User: The target is bacterial CDP-paratose 2-epimerase: MRFQKTSVVDFPIGAVSDFHRNPKILKELTPPLAPVYFHRIEPLNEGSIVEMTIWLGCFPVFWRAKYIEVQKLSGFSDIQEKGPFKLWKHVHRFHDLENGKTEIDDNIEAEFKPGLKGMPGRLIWMGLHMLFYFRHWKTRKMLARFYPNAGYAIQYETR
The starting minibinder is: MTAEELAKEFIKAAEAGDKKKAEELLEKIFEKLDENPEERKKFWKKGEYLELIFYFHFLYTRR

Predicted structure:
């Protein structure tokens, strides 16, 4: 199964890329709807690890993600090494639209585990629309805070 | 309005299929919970976030 969310933000690709490379941002991009505890957040590099526990009511769900396909400006991907899915790949893409605008694309391909082991993944999958609505909303909000003059004075390299 | 009151209005909008209103209310809920840690804890303990997740999912998958 696949999920996709695309947004255009009024910020240059360098700002968008720098924003996503900051390890502190990951906590801010987590919706305040369900408890998530981060055990390990490594800087965004090829092979870097993020580990967390997601609480679905009283059920703890452990997740280890690994960063792959890390690019300088155009994005990165994460795969599930251990967690609730049989398969999970999340592709983050940033496209320079010129004139200080960037297209942010989140694309997920996943498979559920069979039987009862697949139930946590199914519940998380039901939450993806809200998760990525929040994530894109918060990204815009924080970019405006970090780069208040982006539409007027600040320019970043597109490469 | 409290996050709980906003959530009730969100559910009404989602049941009506009003995506724009549902999204506007959802953003207000996010603002309230981001600004108010005690209301966030209360919201989590009541499990209200599961209803928001469910209704938002169906709003986007019913078409």
């Amino acid at each position: 199964m696949r999920f996709q969310k695309t947004s255009v933000v009024d910020f240059p690709i360098g700002a968008v890329s720098d924003f996503h490379r900051n390890p502190k941002i990951l906590k801010e991009l987590t919706p305040p709807l369900a408890p998530v505890y981060f055990h390990r957040i490594e800087p965004l590099n090829e092979g870097s690890i993020v580990e967390m526990t997601i609480w679905l009511g009283c059920f703890p769900v452990f997740w280890r993600a690994k960063y792959i396909e890390v690019q300088k400006l155009s994005g990165f991907s994460d795969i599930q090494e251990k967690g609730p899915f049989k398969l999970w790949k999340h592709v983050h893409r940033f496209h320079d639209l010129e004139n200080g605008k960037t297209e942010i694309d989140d694309n997920i391909e996943a498979e559920f585990k069979p039987g009862l082991k697949g139930m946590p993944g199914r519940l998380i999958w039901m939450g993806l629309h809200m998760l990525f609505y929040f994530r894109h909303w918060k990204t815009r909000k924080m970019l405006a805070r970090f780069y208040p003059n982006a539409g007027y004075a600040i320019q970043y390299e597109t490469r | 309005m409290t996050a709980e009151e906003l959530a009730k209005e969100f559910i009404k909008a989602a049941e009506a299929g009003d995506k724009k209103k549902a999204e506007e209310l959802l953003e207000k809920i996010f603002e309230k919970l981001d600004e108010n840690p005690e209301e966030r804890k209360k919201f989590w303990k009541k499990g209200e976030y599961l209803e928001l997740i469910f209704y938002f999912h169906f709003l986007y998958t019913r078409r």
Where do they meet?

Reply: Binder helices 2 and 4 lie against a largely hydrophobic helical surface of the target, including M126, M130, Y133, F134 and W137, with K138 and K141 offering positive charge. Binder helix 3 meets the target's P32–P35 loop. All structures and outcomes here are computed predictions, untested by experiment.

User: Take the best design so far as the template for each round. What does the swap W44->R do?

Reply: It outperforms the start in silico and becomes the template. The binder's tryptophan covers the target loop and hydrogen-bonds to its backbone at P32 and L33. Arginine, a flexible hydrogen-bond donor, keeps the bond to target L33 but covers less of the loop, so the contacts don't readily explain the gain.

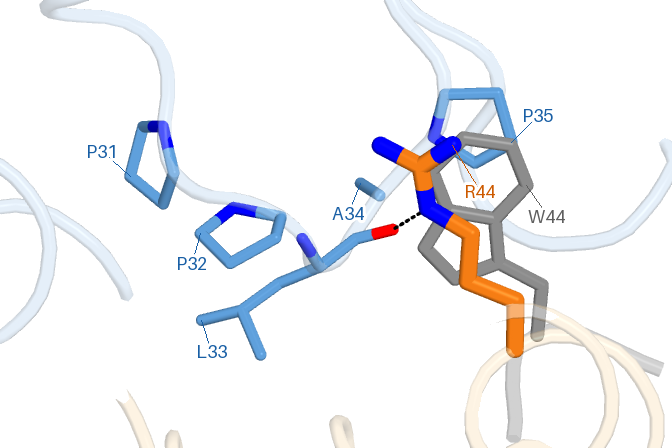
W44->R beside target P31–P35, with the old side chain gray, the new one orange and target residues blue. Here and below, any dashes link polar atoms that lie close in one sampled model; the text follows the consensus of the predictions, so the two can differ.

User: What about R40->L/R44->I?

Reply: That pair underperforms the template in silico. Both new side chains touch target P32, but isoleucine cannot make R44's hydrogen bond to the target L33 backbone. That loss may matter, though neither swap is isolated.

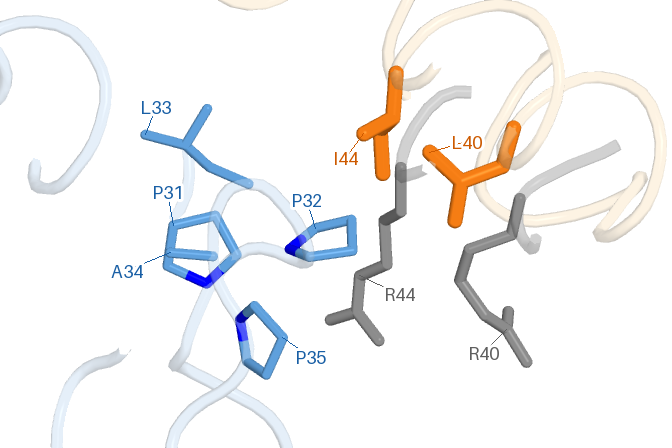
R40->L/R44->I beside target P31–P35.

User: And Y49->I/F56->Y, in helix 4?

Reply: In silico, it underperforms. Binder I49 reaches target L33 but no longer A34, while Y56 keeps phenylalanine's contacts with target H129, M130 and Y133. Binder R44 also loses its backbone bond, so a poorer fit at the loop is a plausible cause.

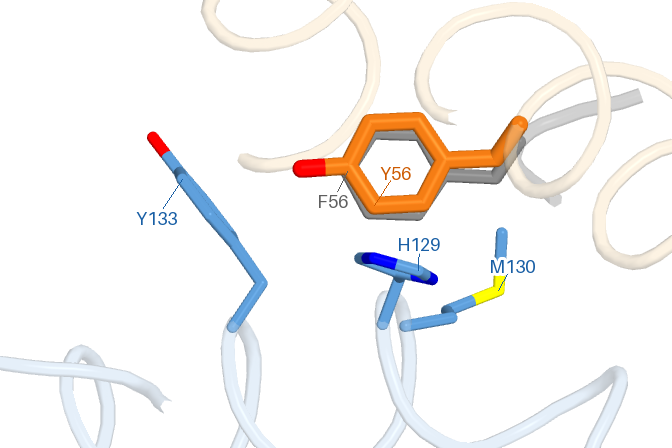
F56->Y with target H129, M130 and Y133.

User: How does L52->Y fare?

Reply: It underperforms the template in silico. Either side chain only grazes target M130, so the larger ring adds little there. Elsewhere, the binder gains loop contacts while its F30 loses target M130, possibly a poor trade.

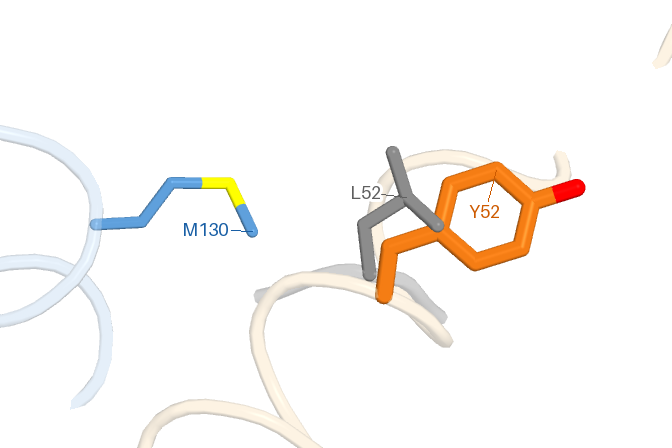
L52->Y near target M130.

User: What happens with L26->M/D34->E, in helix 2?

Reply: This design outperforms the template in silico and replaces it. Glutamate, one carbon longer than aspartate, keeps the salt bridge to target K138 and also reaches P32 and F134. Binder M26 touches target M130 but drops leucine's contact with Y133. The added reach may help, but the two swaps share the credit.

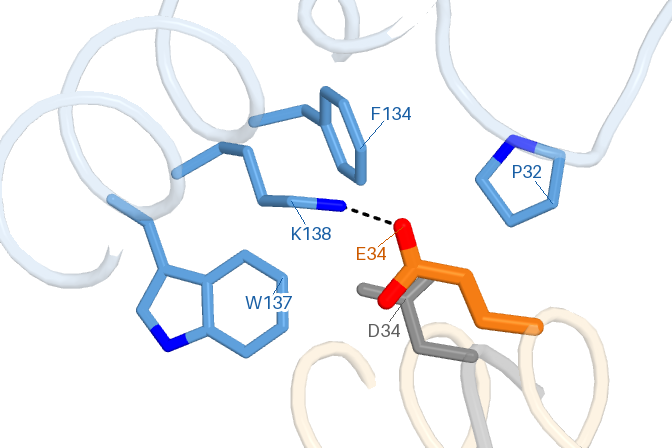
D34->E among target P32, F134, W137 and K138.

User: And E31->Y/Y49->F?

Reply: The pair underperforms in silico. Binder Y31 still lies against target W137 but cannot form the salt bridge to K141. Binder F49 lacks the hydroxyl, and the hydrogen bonds to the target backbone at W55 and G57 disappear. Either polar loss could be responsible.

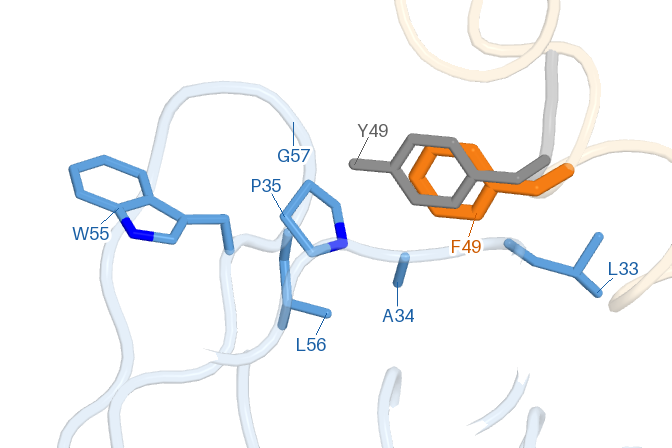
Y49->F with target L33–P35 and W55–G57.

User: What does Y49->V/I53->A/F56->Y give?

Reply: It underperforms by a wide margin in silico. Of Y49's packing and backbone bonds, valine retains only a contact with target L33. Alanine scarcely reaches target M130, where I53 rests in the template, and Y56 keeps the same neighbors. Shrinking two side chains probably leaves helix 4 poorly seated.

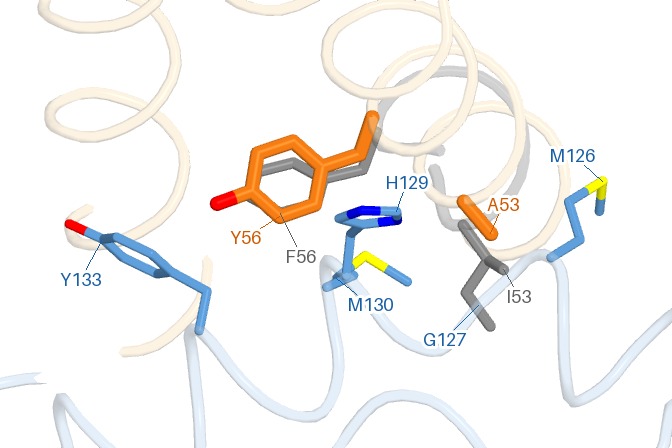
I53->A/F56->Y with target M126, G127, H129, M130 and Y133.

User: What about Y60->R?

Reply: In silico, it underperforms heavily. Tyrosine lies against target H129, whereas arginine finds no stable partner. The binder shifts, and its R44 loses its contacts with target L33's backbone and P35, suggesting that the ring helps position this template.

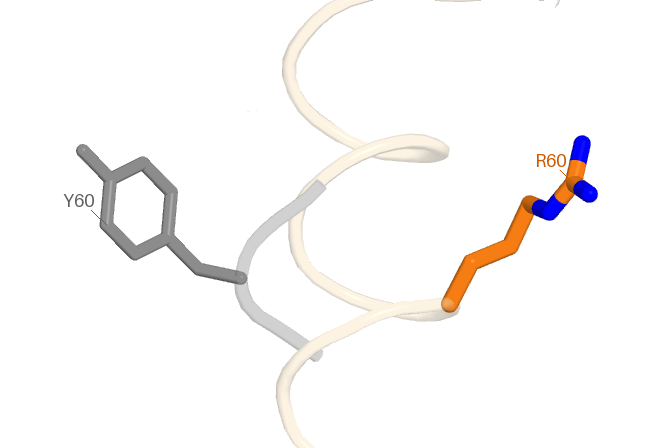
Y60->R, with the old binder laid onto the new pose and no target residue near enough to draw.

User: And F30->M?

Reply: This swap also underperforms badly in silico. Binder F30 sits among target P32, M130, F134 and W137, and methionine keeps only the last two. A broad, rigid ring seems to fill this hydrophobic patch better than a flexible chain.

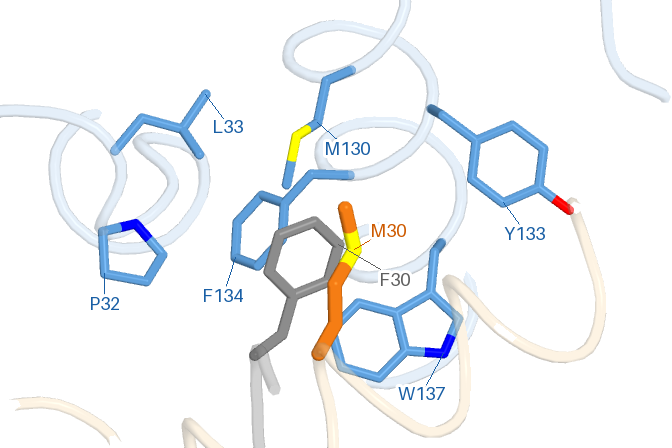
F30->M among target P32, L33, M130, Y133, F134 and W137.

User: How does L50->F/F56->Y/Y60->R do?

Reply: It outperforms the template in silico, and all three swaps carry forward. Binder F50 reaches target L56 and G57, where leucine has no lasting contact. Y56 keeps its neighbors, and R60 now touches target H129, though near the like charge of target K5. Since Y60->R alone does badly, the new ring at 50 is a plausible source of the gain, but no round isolates it.

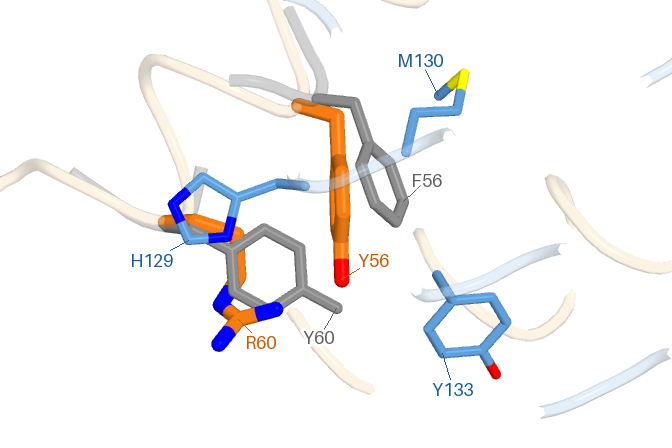
F56->Y/Y60->R with target H129, M130 and Y133.

User: What does E23->Q change?

Reply: It roughly ties in silico, so the template stays. Both side chains rest against target Y133, which suggests that this contact doesn't need the charge.

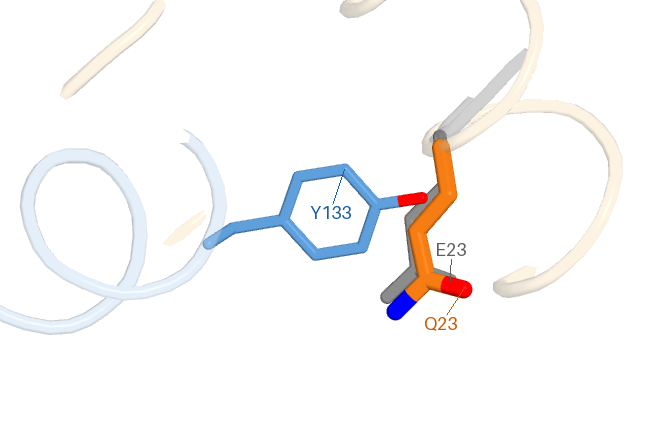
E23->Q beside target Y133.

User: And F43->K/H57->Y?

Reply: Together they underperform in silico. Lysine gives up F43's glancing contact with target L33, while binder Y57 keeps target M126 and adds H129. Binder E34 also slips off target F134. These small changes don't reveal which swap is costly.

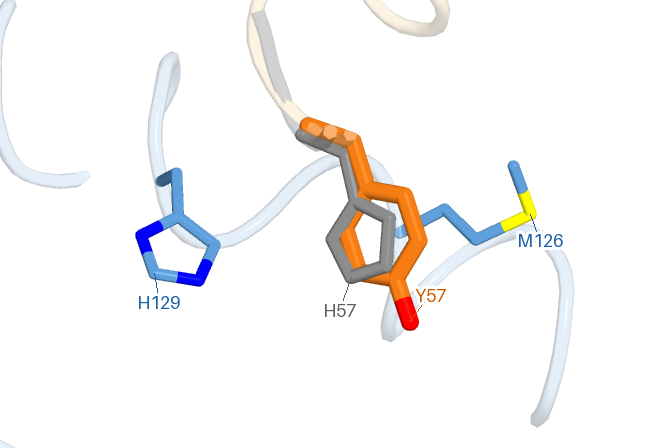
H57->Y with target M126 and H129.

User: What happens with E34->V?

Reply: It underperforms severely in silico. The binder can no longer be placed reliably, so its new contacts are unknown. Short, uncharged valine cannot reproduce glutamate's salt bridge to target K138, which may be an anchor.

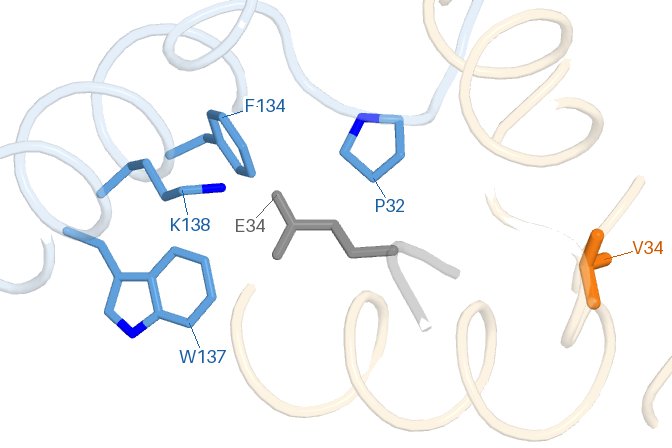
E34->V laid onto the template's pose, near target P32, F134, W137 and K138.

User: How about R40->Q/I53->T?

Reply: That variant underperforms in silico. Binder position 40 only skims target P32 either way. I53 touches target M126 and G127, but the smaller, polar threonine keeps just G127. Binder E31 also loses its salt bridge to target K141, and both losses could contribute.

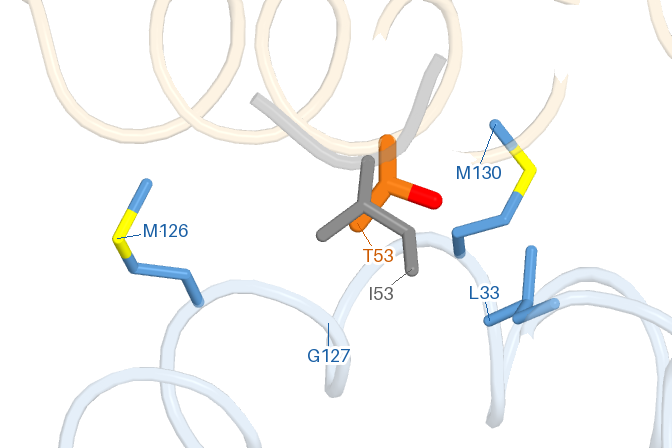
I53->T with target L33, M126, G127 and M130.

User: And F30->Y?

Reply: Tyrosine underperforms phenylalanine in silico. It keeps target M130, F134 and W137, adds target P32 and L33, and hydrogen-bonds to the M130 backbone. The contacts don't explain the result, though burying a hydroxyl may cost more than that bond repays.

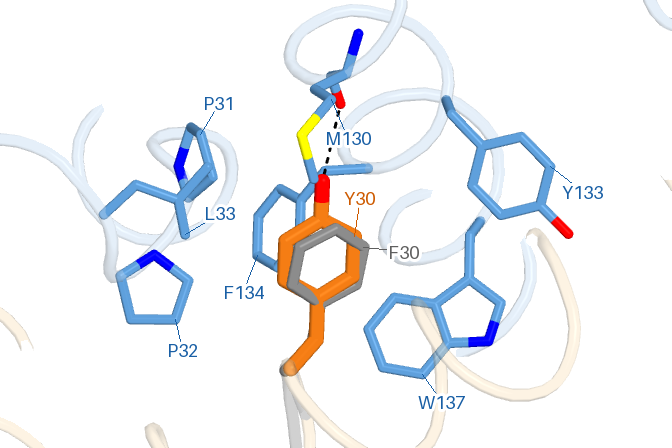
F30->Y among target P31–L33, M130, Y133, F134 and W137.

User: What does R40->Y do?

Reply: It comes out about level in silico and isn't kept. Where arginine only brushes target P32, tyrosine lies against target P32 and L33 and bonds to the latter's backbone. Binder R44 loses its own bond there, so the changes may cancel.

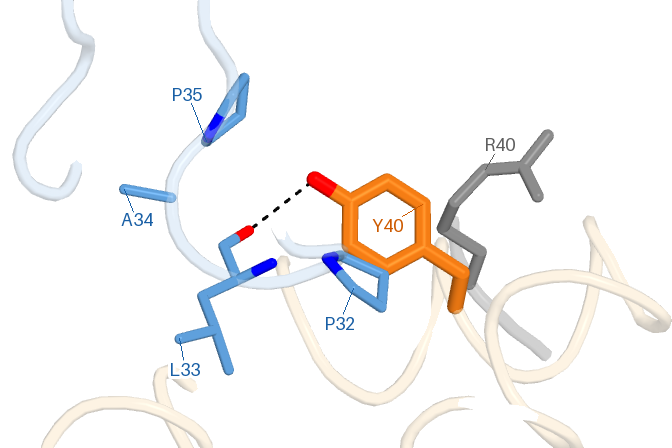
R40->Y beside target P32–P35.

User: What about F43->E/H57->L?

Reply: In silico, the pair underperforms by a large margin. In the template, F43 grazes target L33 and H57 rests on target M126, but the variant has no dependable placement to compare. Both rounds that put a charge at binder position 43 fare poorly, yet both also replace H57, so the cause stays open.

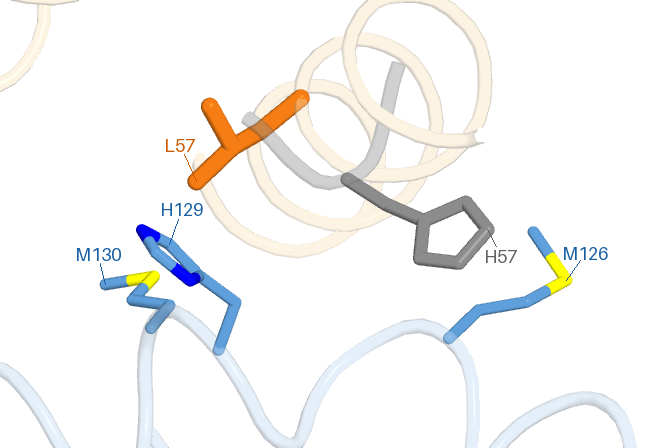
H57->L with target M126, H129 and M130.

User: And F30->L/E34->D/L52->F?

Reply: It greatly underperforms the template in silico. Binder L30 loses target W137, although it and F52 both gain target L33, and D34 forms salt bridges to target K138 and K141. Binder E27 loses its hydrogen bond to target Y133 and its contact with W137. Extra charge pairing apparently cannot offset disturbed packing on these aromatics.

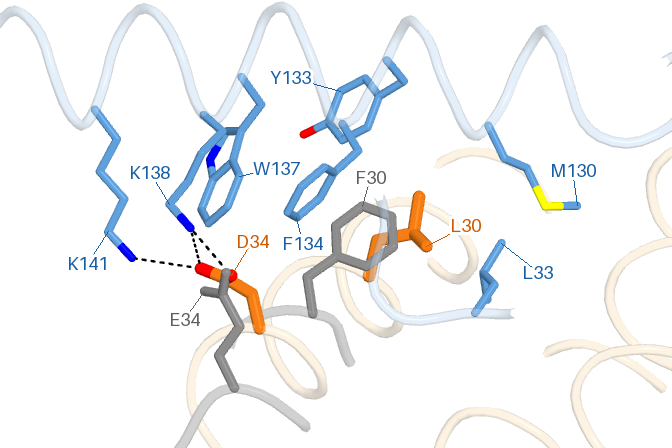
F30->L/E34->D with target L33, M130, Y133, F134, W137, K138 and K141.

User: Which design is best overall?

Reply: The one carrying L26->M/D34->E/W44->R/L50->F/F56->Y/Y60->R far outperforms the start in silico, with a confidently predicted interface: MTAEELAKEFIKAAEAGDKKKAEELMEKIFEKLEENPEERKKFRKKGEYFELIFYYHFLRTRR

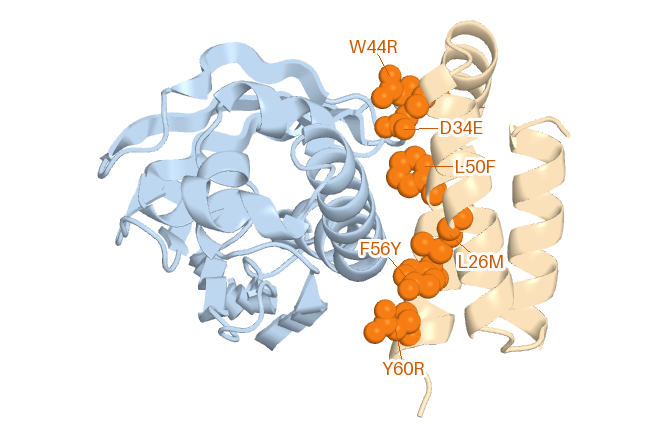
The final complex, with the target pale blue, the binder pale orange and side chains that differ from the start as orange spheres.

User: What does this target want from a binder?

Reply: On binder helix 2, the predictions favor phenylalanine at 30, against target M130, F134 and W137, over both methionine and tyrosine. They also favor glutamates at 31 and 34, paired with target K141 and K138, though the evidence for 31 comes from combined swaps.

At the target's loops, they favor side chains that can hydrogen-bond to backbone, namely binder R44 and Y49, with F50 against target L56 and G57. Along helix 4, the best design keeps L52 on target M130, I53 and H57 on target M126, and an aromatic ring at 56.

Binder position 23 tolerates glutamine, and 40 tolerates tyrosine. The predictions argue against removing the acid at 34 and, less directly, against shrinking 49 or 53 or charging 43. Arginine at 60 depends on context, faring well only alongside F50 and Y56.